Side-chain changes in a nanobody designed against a DUF1971 domain-containing protein

The target is a DUF1971 domain-containing protein from Sphingomonadales.

Target sequence: MTEPYKSTPEFDQDSLPDALRKAHSTKEGVWGLLVVGKGAVRLVFHEPRREVSVRPGQPAVIPPQAVHHVETDGPMLMHVEFHTHDPSSAAG

Starting nanobody, numbered sequentially along the chain: QVQLQESGGGLVQPGGSLRLSCAASGLSISDAHMSWYRQAPGKERELVATTYSYRGRTQYADSVKGRFTISRDNAKNTVSLQMNSLKPEDTAVYYCNLFIYRDGDFDEYWGQGTQVTVSS

Backbone model:
């Protein structure tokens, strides 16, 4: 399990920034990890287009430079962790 | 270079009003969460009010709800805090805060603070 070098504050359905609701990507070399604490969010990758329902205990990896956005449907709590390596491959 | 400059602090009698203003330069506040925090001597800094960029939503600390109003003017790149019915307990340095998520990252900026003193 890798540790993030940076984490956002916790967001709810009202405080989720507009930038995360629109098409965006992480910088080169930066892996995102979308972590849901309550409820669920829909993580939408754009190319190729696919959706991931993200729930507590099943965080989703966002590869560097992958264009995506987040959709909400009701109350939720989430945050985003920033990693320099694939956080899913850190199991040793 | 991003800078936040607070103004409008001062000395006021209990029951009085003040309007704080925070002018941002170096970036647009239209996509930012803008907040006011305060810190009294010997106490931790506490959140007073927030205006989110999303849908104009706001939040207030319970201790100021109904007395303080946060507002933003994206065209002037400013956020304000109208403080009514001031009490001695509101005495503190008030700080403007800007949180923004952009370009695949987030940043946070603080002003230098403005003193509010409520005293007879």
């Amino acid at each position: 399990m890798t540790e993030p070098y940076k984490s956002t504050p916790e967001f709810d359905q009202d405080s989720l920034p507009d930038a995360l609701r629109k098409a965006h990507s992480t910088k080169e070399g930066v892996w995102g990890l979308l972590v849901v604490g309550k409820g669920a969010v829909r993580l939408v990758f754009h190319e190729p287009r696919r959706e991931v329902s993200v729930r507590p205990g099943q965080p989703a990896v966002i590869p560097p430079q992958a264009v995506h956005h987040v959709e909400t449907d009701g109350p939720m709590l989430m945050h985003v962790e920033f990693h320099t390596h694939d956080p899913s491959s850190a199991a040793g | 270079q991003v800078q936040l400059q607070e103004s409008g602090g001062g000395l006021v009698q209990p029951g009085g009003s003040l309007r704080l203003s925070c002018a941002a330069s170096g970036l647009s506040i239209s996509d930012a969460h803008m907040s006011w925090y305060r810190q009294a001597p010997g106490k931790e800094r506490e959140l007073v009010a927030t205006t989110y960029s999303y849908r104009g939503r706001t939040q207030y600390a319970d201790s100021v709800k109904g007395r303080f109003t946060i507002s933003r003017d994206n065209a002037k790149n400013t956020v304000s805090l109208q403080m009514n019915s001031l009490k001695p307990e509101d005495t503190a340095v008030y700080y403007c805060n800007l949180f923004i998520y952009r370009d695949g990252d987030f940043d946070e900026y603080w002003g230098q603070g403005t003193q509010v003193t409520v005293s007879s």

All structures and effects on binding described here are computed, and none has been tested by experiment.

Once H33L and Y52N are made in the first trial, the binder is predicted to grip the target more tightly than the starting design does. In CDR1, Leu33 gives up the histidine's hydrogen bond to the backbone of target Ser15, but keeps touching that residue and reaches Phe11. In CDR2, where tyrosine only rested against Ser15, Asn52 adds hydrogen bonds to the backbone of target Asp14, Ser15 and Leu16, as suits a small amide beside an exposed loop. Binder Gln59 also gains a hydrogen bond to target Asp12. The changes cannot be credited separately, and both enter the baseline, the best design so far.

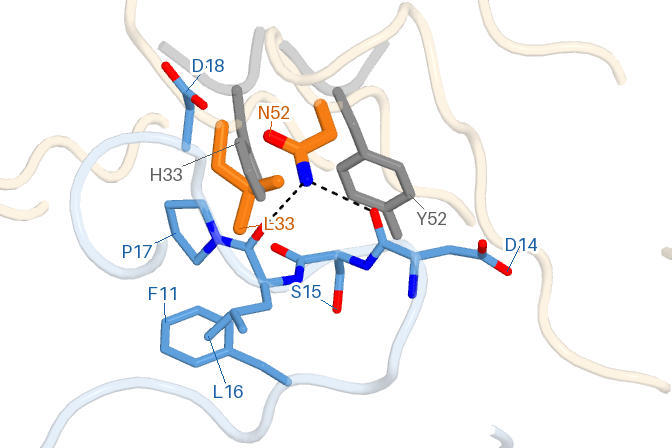
H33L and Y52N near target Phe11 and Asp14 to Asp18, with old side chains in gray, new ones in orange and target residues in blue. Each close-up shows one of several predicted models, with close polar atoms joined by dashes; only those that persist from model to model count as bonds in the text.

Were the binder to take on N52D and F106N, the expected result would be a large loss of binding. No reliable pose emerges. Aspartate cannot donate hydrogen bonds as Asn52 does, and asparagine lacks the CDR3 ring that lies against target Lys6, Ser7, Thr8 and Phe82. Either change could be responsible.

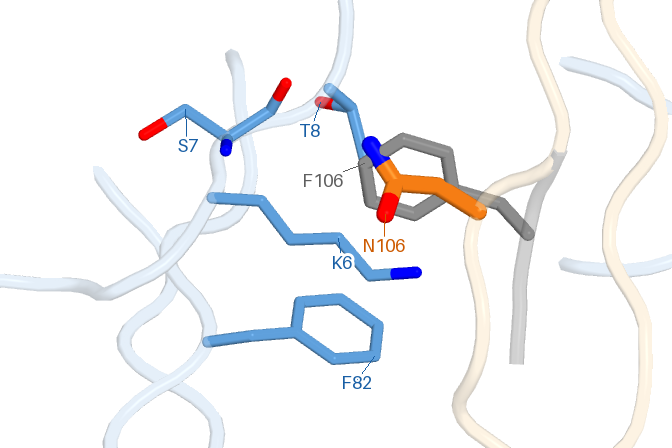
F106N, laid onto the earlier design's pose, with target Lys6, Ser7, Thr8 and Phe82.

The modeled complex suggests that E108M tightens binding relative to the baseline. The CDR3 glutamate only grazes target Pro9, whereas methionine settles against it. A flexible, nonpolar chain is plausibly a better partner for the proline ring than a carboxylate, and Met108 is carried forward.

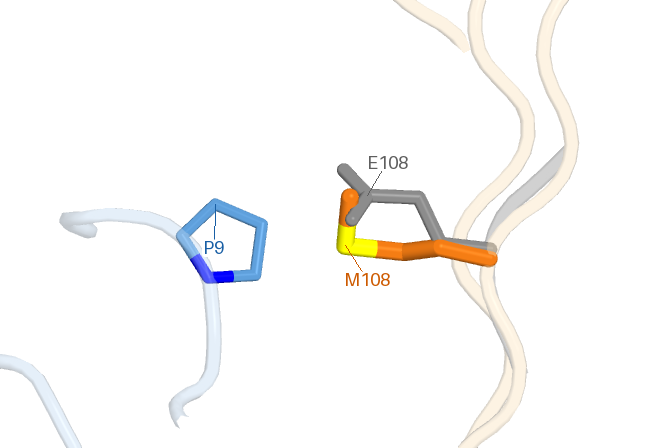
E108M beside target Pro9.

Applied to this binder, Y101I is predicted to be strongly detrimental. In the baseline, Tyr101 of CDR3 contacts target Ala19, Leu20, His24 and Phe82 and hydrogen bonds to the Ser25 backbone. Isoleucine keeps Ala19 and Leu20 and adds Pro17, but loses the rest, suggesting that hydrophobicity alone cannot replace the tyrosine's reach and hydroxyl.

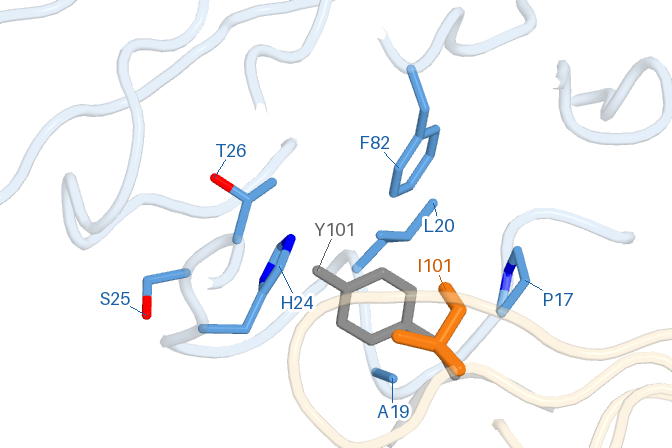
Y101I among target Pro17, Ala19, Leu20, His24, Ser25 and Phe82.

For Q59K with Y101Q, the predicted direction of binding is steeply downward. Lys59 in CDR2 exchanges a hydrogen bond with target Asp12 for a salt bridge, while Gln101 retains only Ala19 of the tyrosine's partners. Binder Leu33 and Arg57 also lose their links to target Ser15 and Gln13, respectively. The missing ring is a likely cause, given the previous trial, but the lysine's own effect is unresolved.

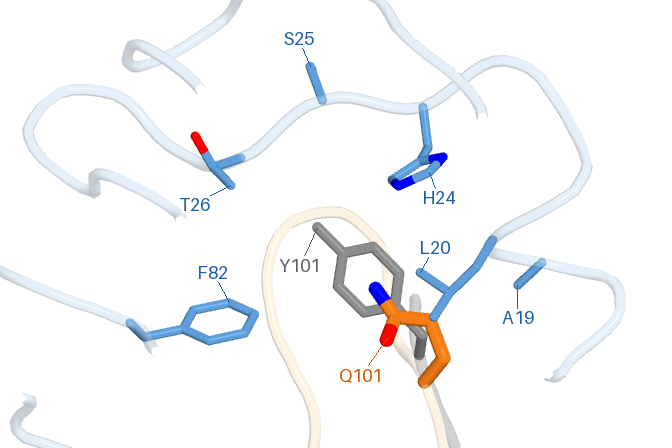
Y101Q with target Ala19, Leu20, His24, Ser25 and Phe82.

With M108F in place, the binder is expected to hold the target far more loosely than the baseline does. Phenylalanine leaves target Pro9 and merely brushes Ser7, and other contacts lapse, including that of binder Tyr101 with target Phe82. The rigid ring apparently cannot fit where methionine does.

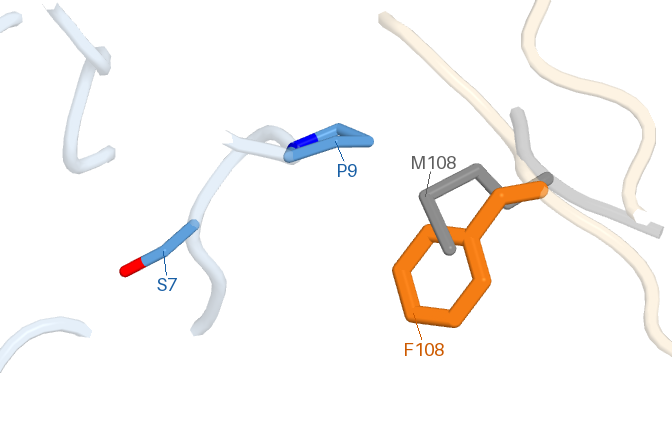
M108F near target Ser7 and Pro9.

Adopting N52I would bring a large predicted loss of binding. Isoleucine still touches target Ser15, but its side chain cannot hydrogen bond to the loop backbone. The surrounding interface shifts, with binder Arg55 gaining a salt bridge to target Asp18 while approaching the like-charged Arg21. The result suggests that the asparagine's polar bonds matter more than simply filling this space.

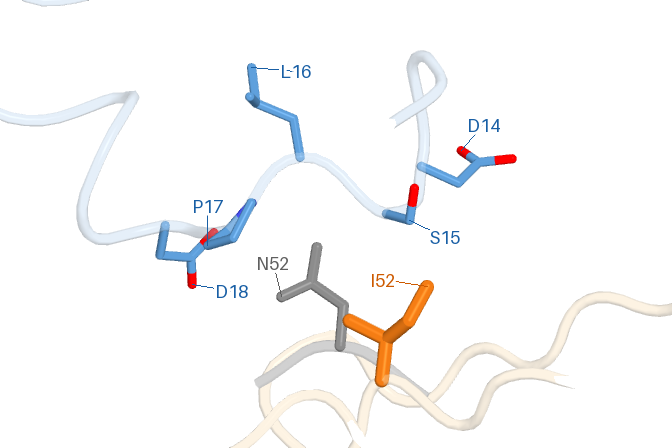
N52I beside the target stretch from Asp14 to Asp18.

Modeling indicates that F106Y loosens binding compared with the baseline. Tyrosine preserves the phenylalanine's contacts with target Lys6, Ser7, Thr8 and Phe82, including the main-chain hydrogen bond to Lys6, and adds a bond to the Ser7 backbone. These contacts do not explain the decline, although shielding a hydroxyl from water may carry a cost.

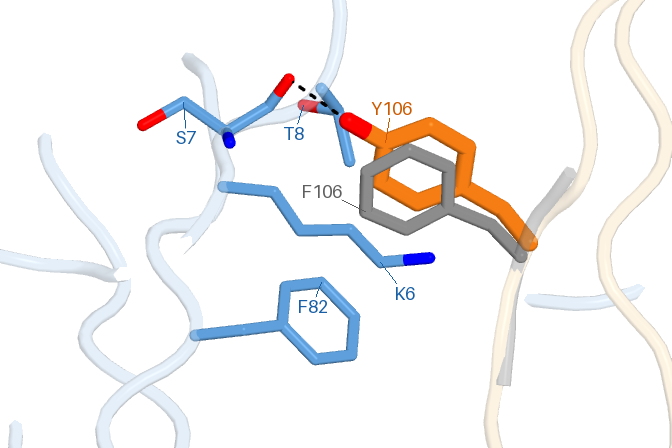
F106Y with target Lys6, Ser7, Thr8 and Phe82.

Together, R57Y and F106Y are predicted to be highly unfavorable. The model cannot place this variant with confidence. Baseline Arg57 in CDR2 forms a salt bridge with target Asp14 and a hydrogen bond to the Gln13 backbone, despite lying near Arg21. Because F106Y alone does less harm, removing this positive charge probably adds to the damage.

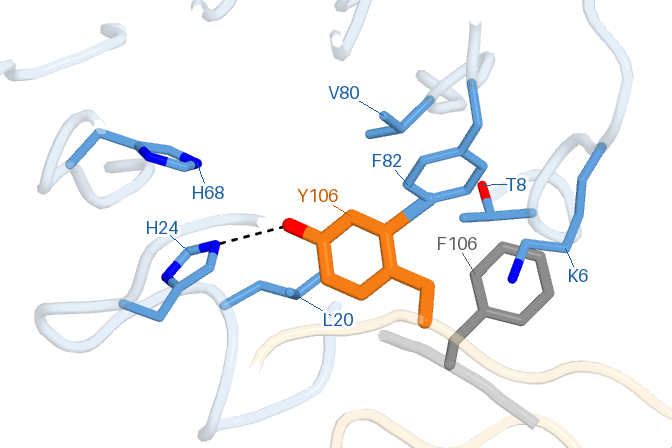
F106Y with target Lys6, Thr8, Leu20, His24, His68, Val80 and Phe82.

Under F106Q, computed binding moves sharply downward. Glutamine still reaches target Lys6, Thr8 and Phe82 and bonds to the Ser7 backbone, but the main-chain hydrogen bond to Lys6 and the close fit against Ser7 disappear. With the tyrosine result, this suggests that the site prefers a wholly nonpolar ring to an added polar bond.

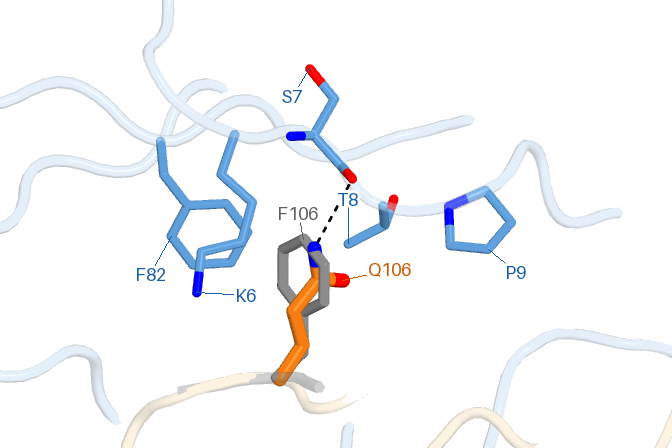
F106Q with the target stretch from Lys6 to Pro9 and Phe82.

Once M108T is made, the predicted grip on the target is weaker than the baseline's. Threonine makes no lasting contact, probably because it is too short to reach target Pro9, and binder Tyr101 again loses target Phe82. Of the residues tried here, only methionine rests firmly on the proline.

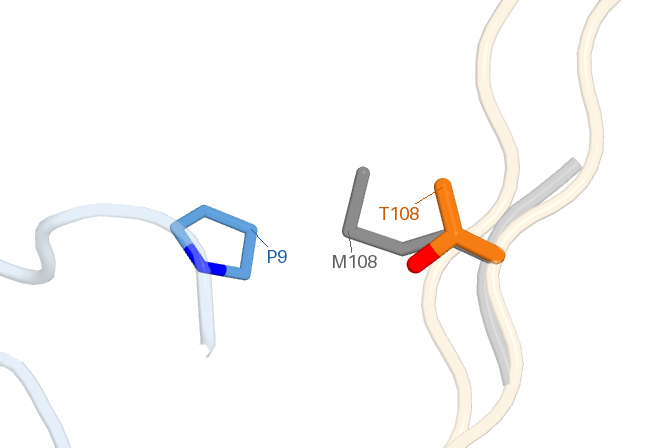
M108T near target Pro9.

Were the binder to carry N52R, a large loss of binding would be expected. Arginine keeps the hydrogen bonds to the backbone of target Asp14 and Leu16 and gains a salt bridge with Asp18, but drops the bond to Ser15 and comes close to the positive Arg21. Binder Tyr54 also loses its hold on target Asp18 and Arg21. Crowding and repulsion may outweigh the new charge pair.

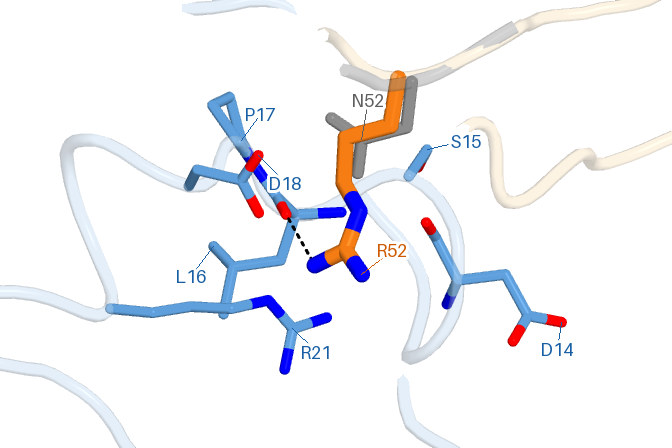
N52R with target Asp14 to Asp18 and Arg21.

The modeled complex suggests that D105L greatly loosens binding. Asp105 in CDR3 forms a salt bridge with target Lys6, whereas leucine only leans against Lys27. With these lysines nearby, a negative charge appears more useful than a nonpolar surface.

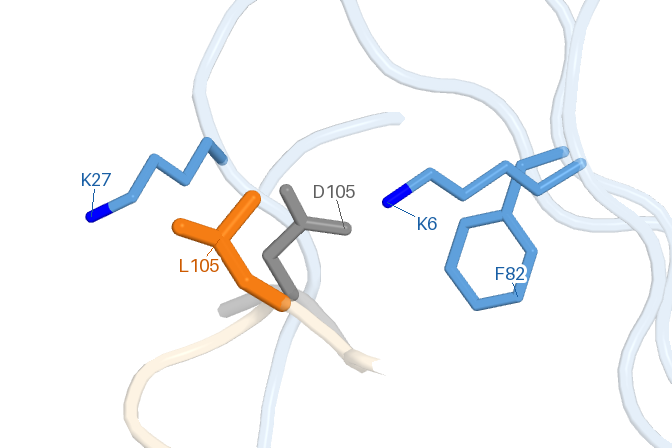
D105L near target Lys6, Lys27 and Phe82.

In combination, F99Y and Y101R are predicted to be very detrimental to binding. Tyr99 in CDR3 retains the phenylalanine's contacts with target Thr8, Pro9, Phe11 and Pro17. Arg101 keeps Ala19 and His24 but loses Leu20, Phe82 and the bond to Ser25. The lost contacts point to position 101, although a cost from Tyr99 cannot be excluded.

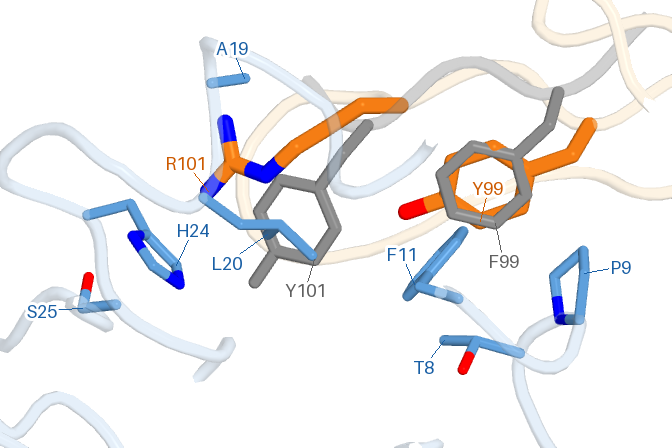
F99Y and Y101R with target Thr8, Pro9, Phe11, Ala19, Leu20, His24 and Ser25.

For G104S, the predicted direction of binding is upward. The CDR3 glycine offers only a main-chain hydrogen bond to the backbone of target Lys27. Serine preserves it, adds a hydrogen bond to Ser25 and fits against Thr26 and Lys27. A small polar side chain seems to extend the interface without disturbing it, and Ser104 joins the baseline.

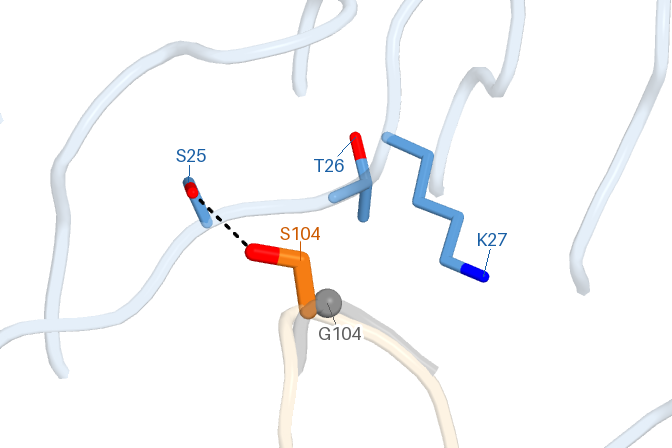
G104S beside target Ser25, Thr26 and Lys27.

After L33Y and R57K, the binder is expected to grip the target much more loosely than the baseline does. No dependable pose is found. Tyrosine may be too bulky for the leucine's place against target Phe11 and Ser15, while lysine keeps the arginine's charge but lacks its broad hydrogen-bonding head. The two effects cannot be separated.

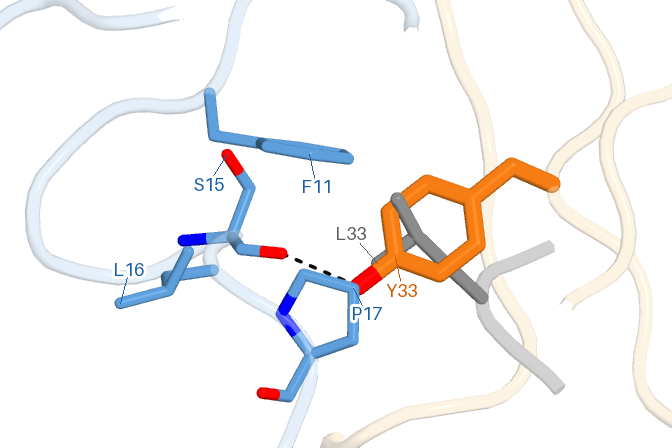
L33Y with target Phe11, Ser15, Leu16 and Pro17.

The best design overall carries H33L, Y52N, G104S and E108M. It is predicted to bind far better than the starting nanobody, and its interface is modeled with confidence.

Final sequence: QVQLQESGGGLVQPGGSLRLSCAASGLSISDALMSWYRQAPGKERELVATTNSYRGRTQYADSVKGRFTISRDNAKNTVSLQMNSLKPEDTAVYYCNLFIYRDSDFDMYWGQGTQVTVSS

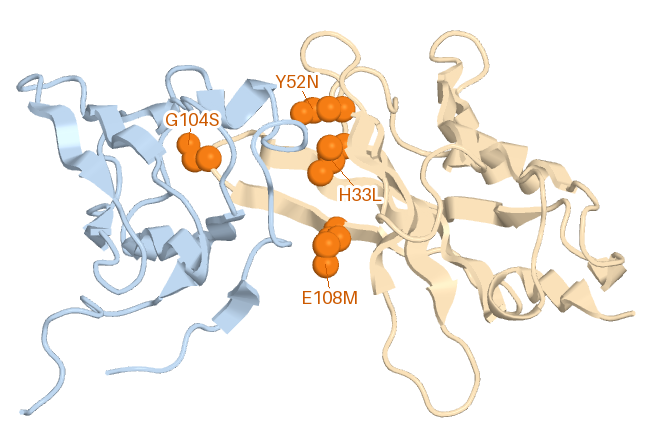
The whole final complex, with the target in pale blue, the binder in pale orange and the side chains that differ from the start as orange spheres.

The predictions favor a binder whose CDR3 covers the target's nonpolar surface with well-fitted side chains. Tyr101 spans target Leu20, His24 and Phe82 while bonding to the Ser25 backbone, Phe106 lies against target Lys6 to Thr8 and Phe82, and flexible Met108 rests on target Pro9. Binder Phe99 and Leu33 meet the region around target Phe11, though neither is tested alone.

Around this core, the predictions favor precisely placed polar groups: a small amide at binder position 52 for the backbone of target Asp14 to Leu16, serine at 104 for target Ser25, and an acid at 105 for target Lys6. Binder Arg57, paired with target Asp14, also seems worth keeping, although it is only ever changed alongside another residue. The models disfavor removing the ring at 101, adding polarity at 106, placing a rigid ring or a short side chain at 108, and putting a nonpolar or long, charged residue at 52. An extra hydrogen bond or salt bridge appears to help only when the existing fit survives and the site suits a polar group.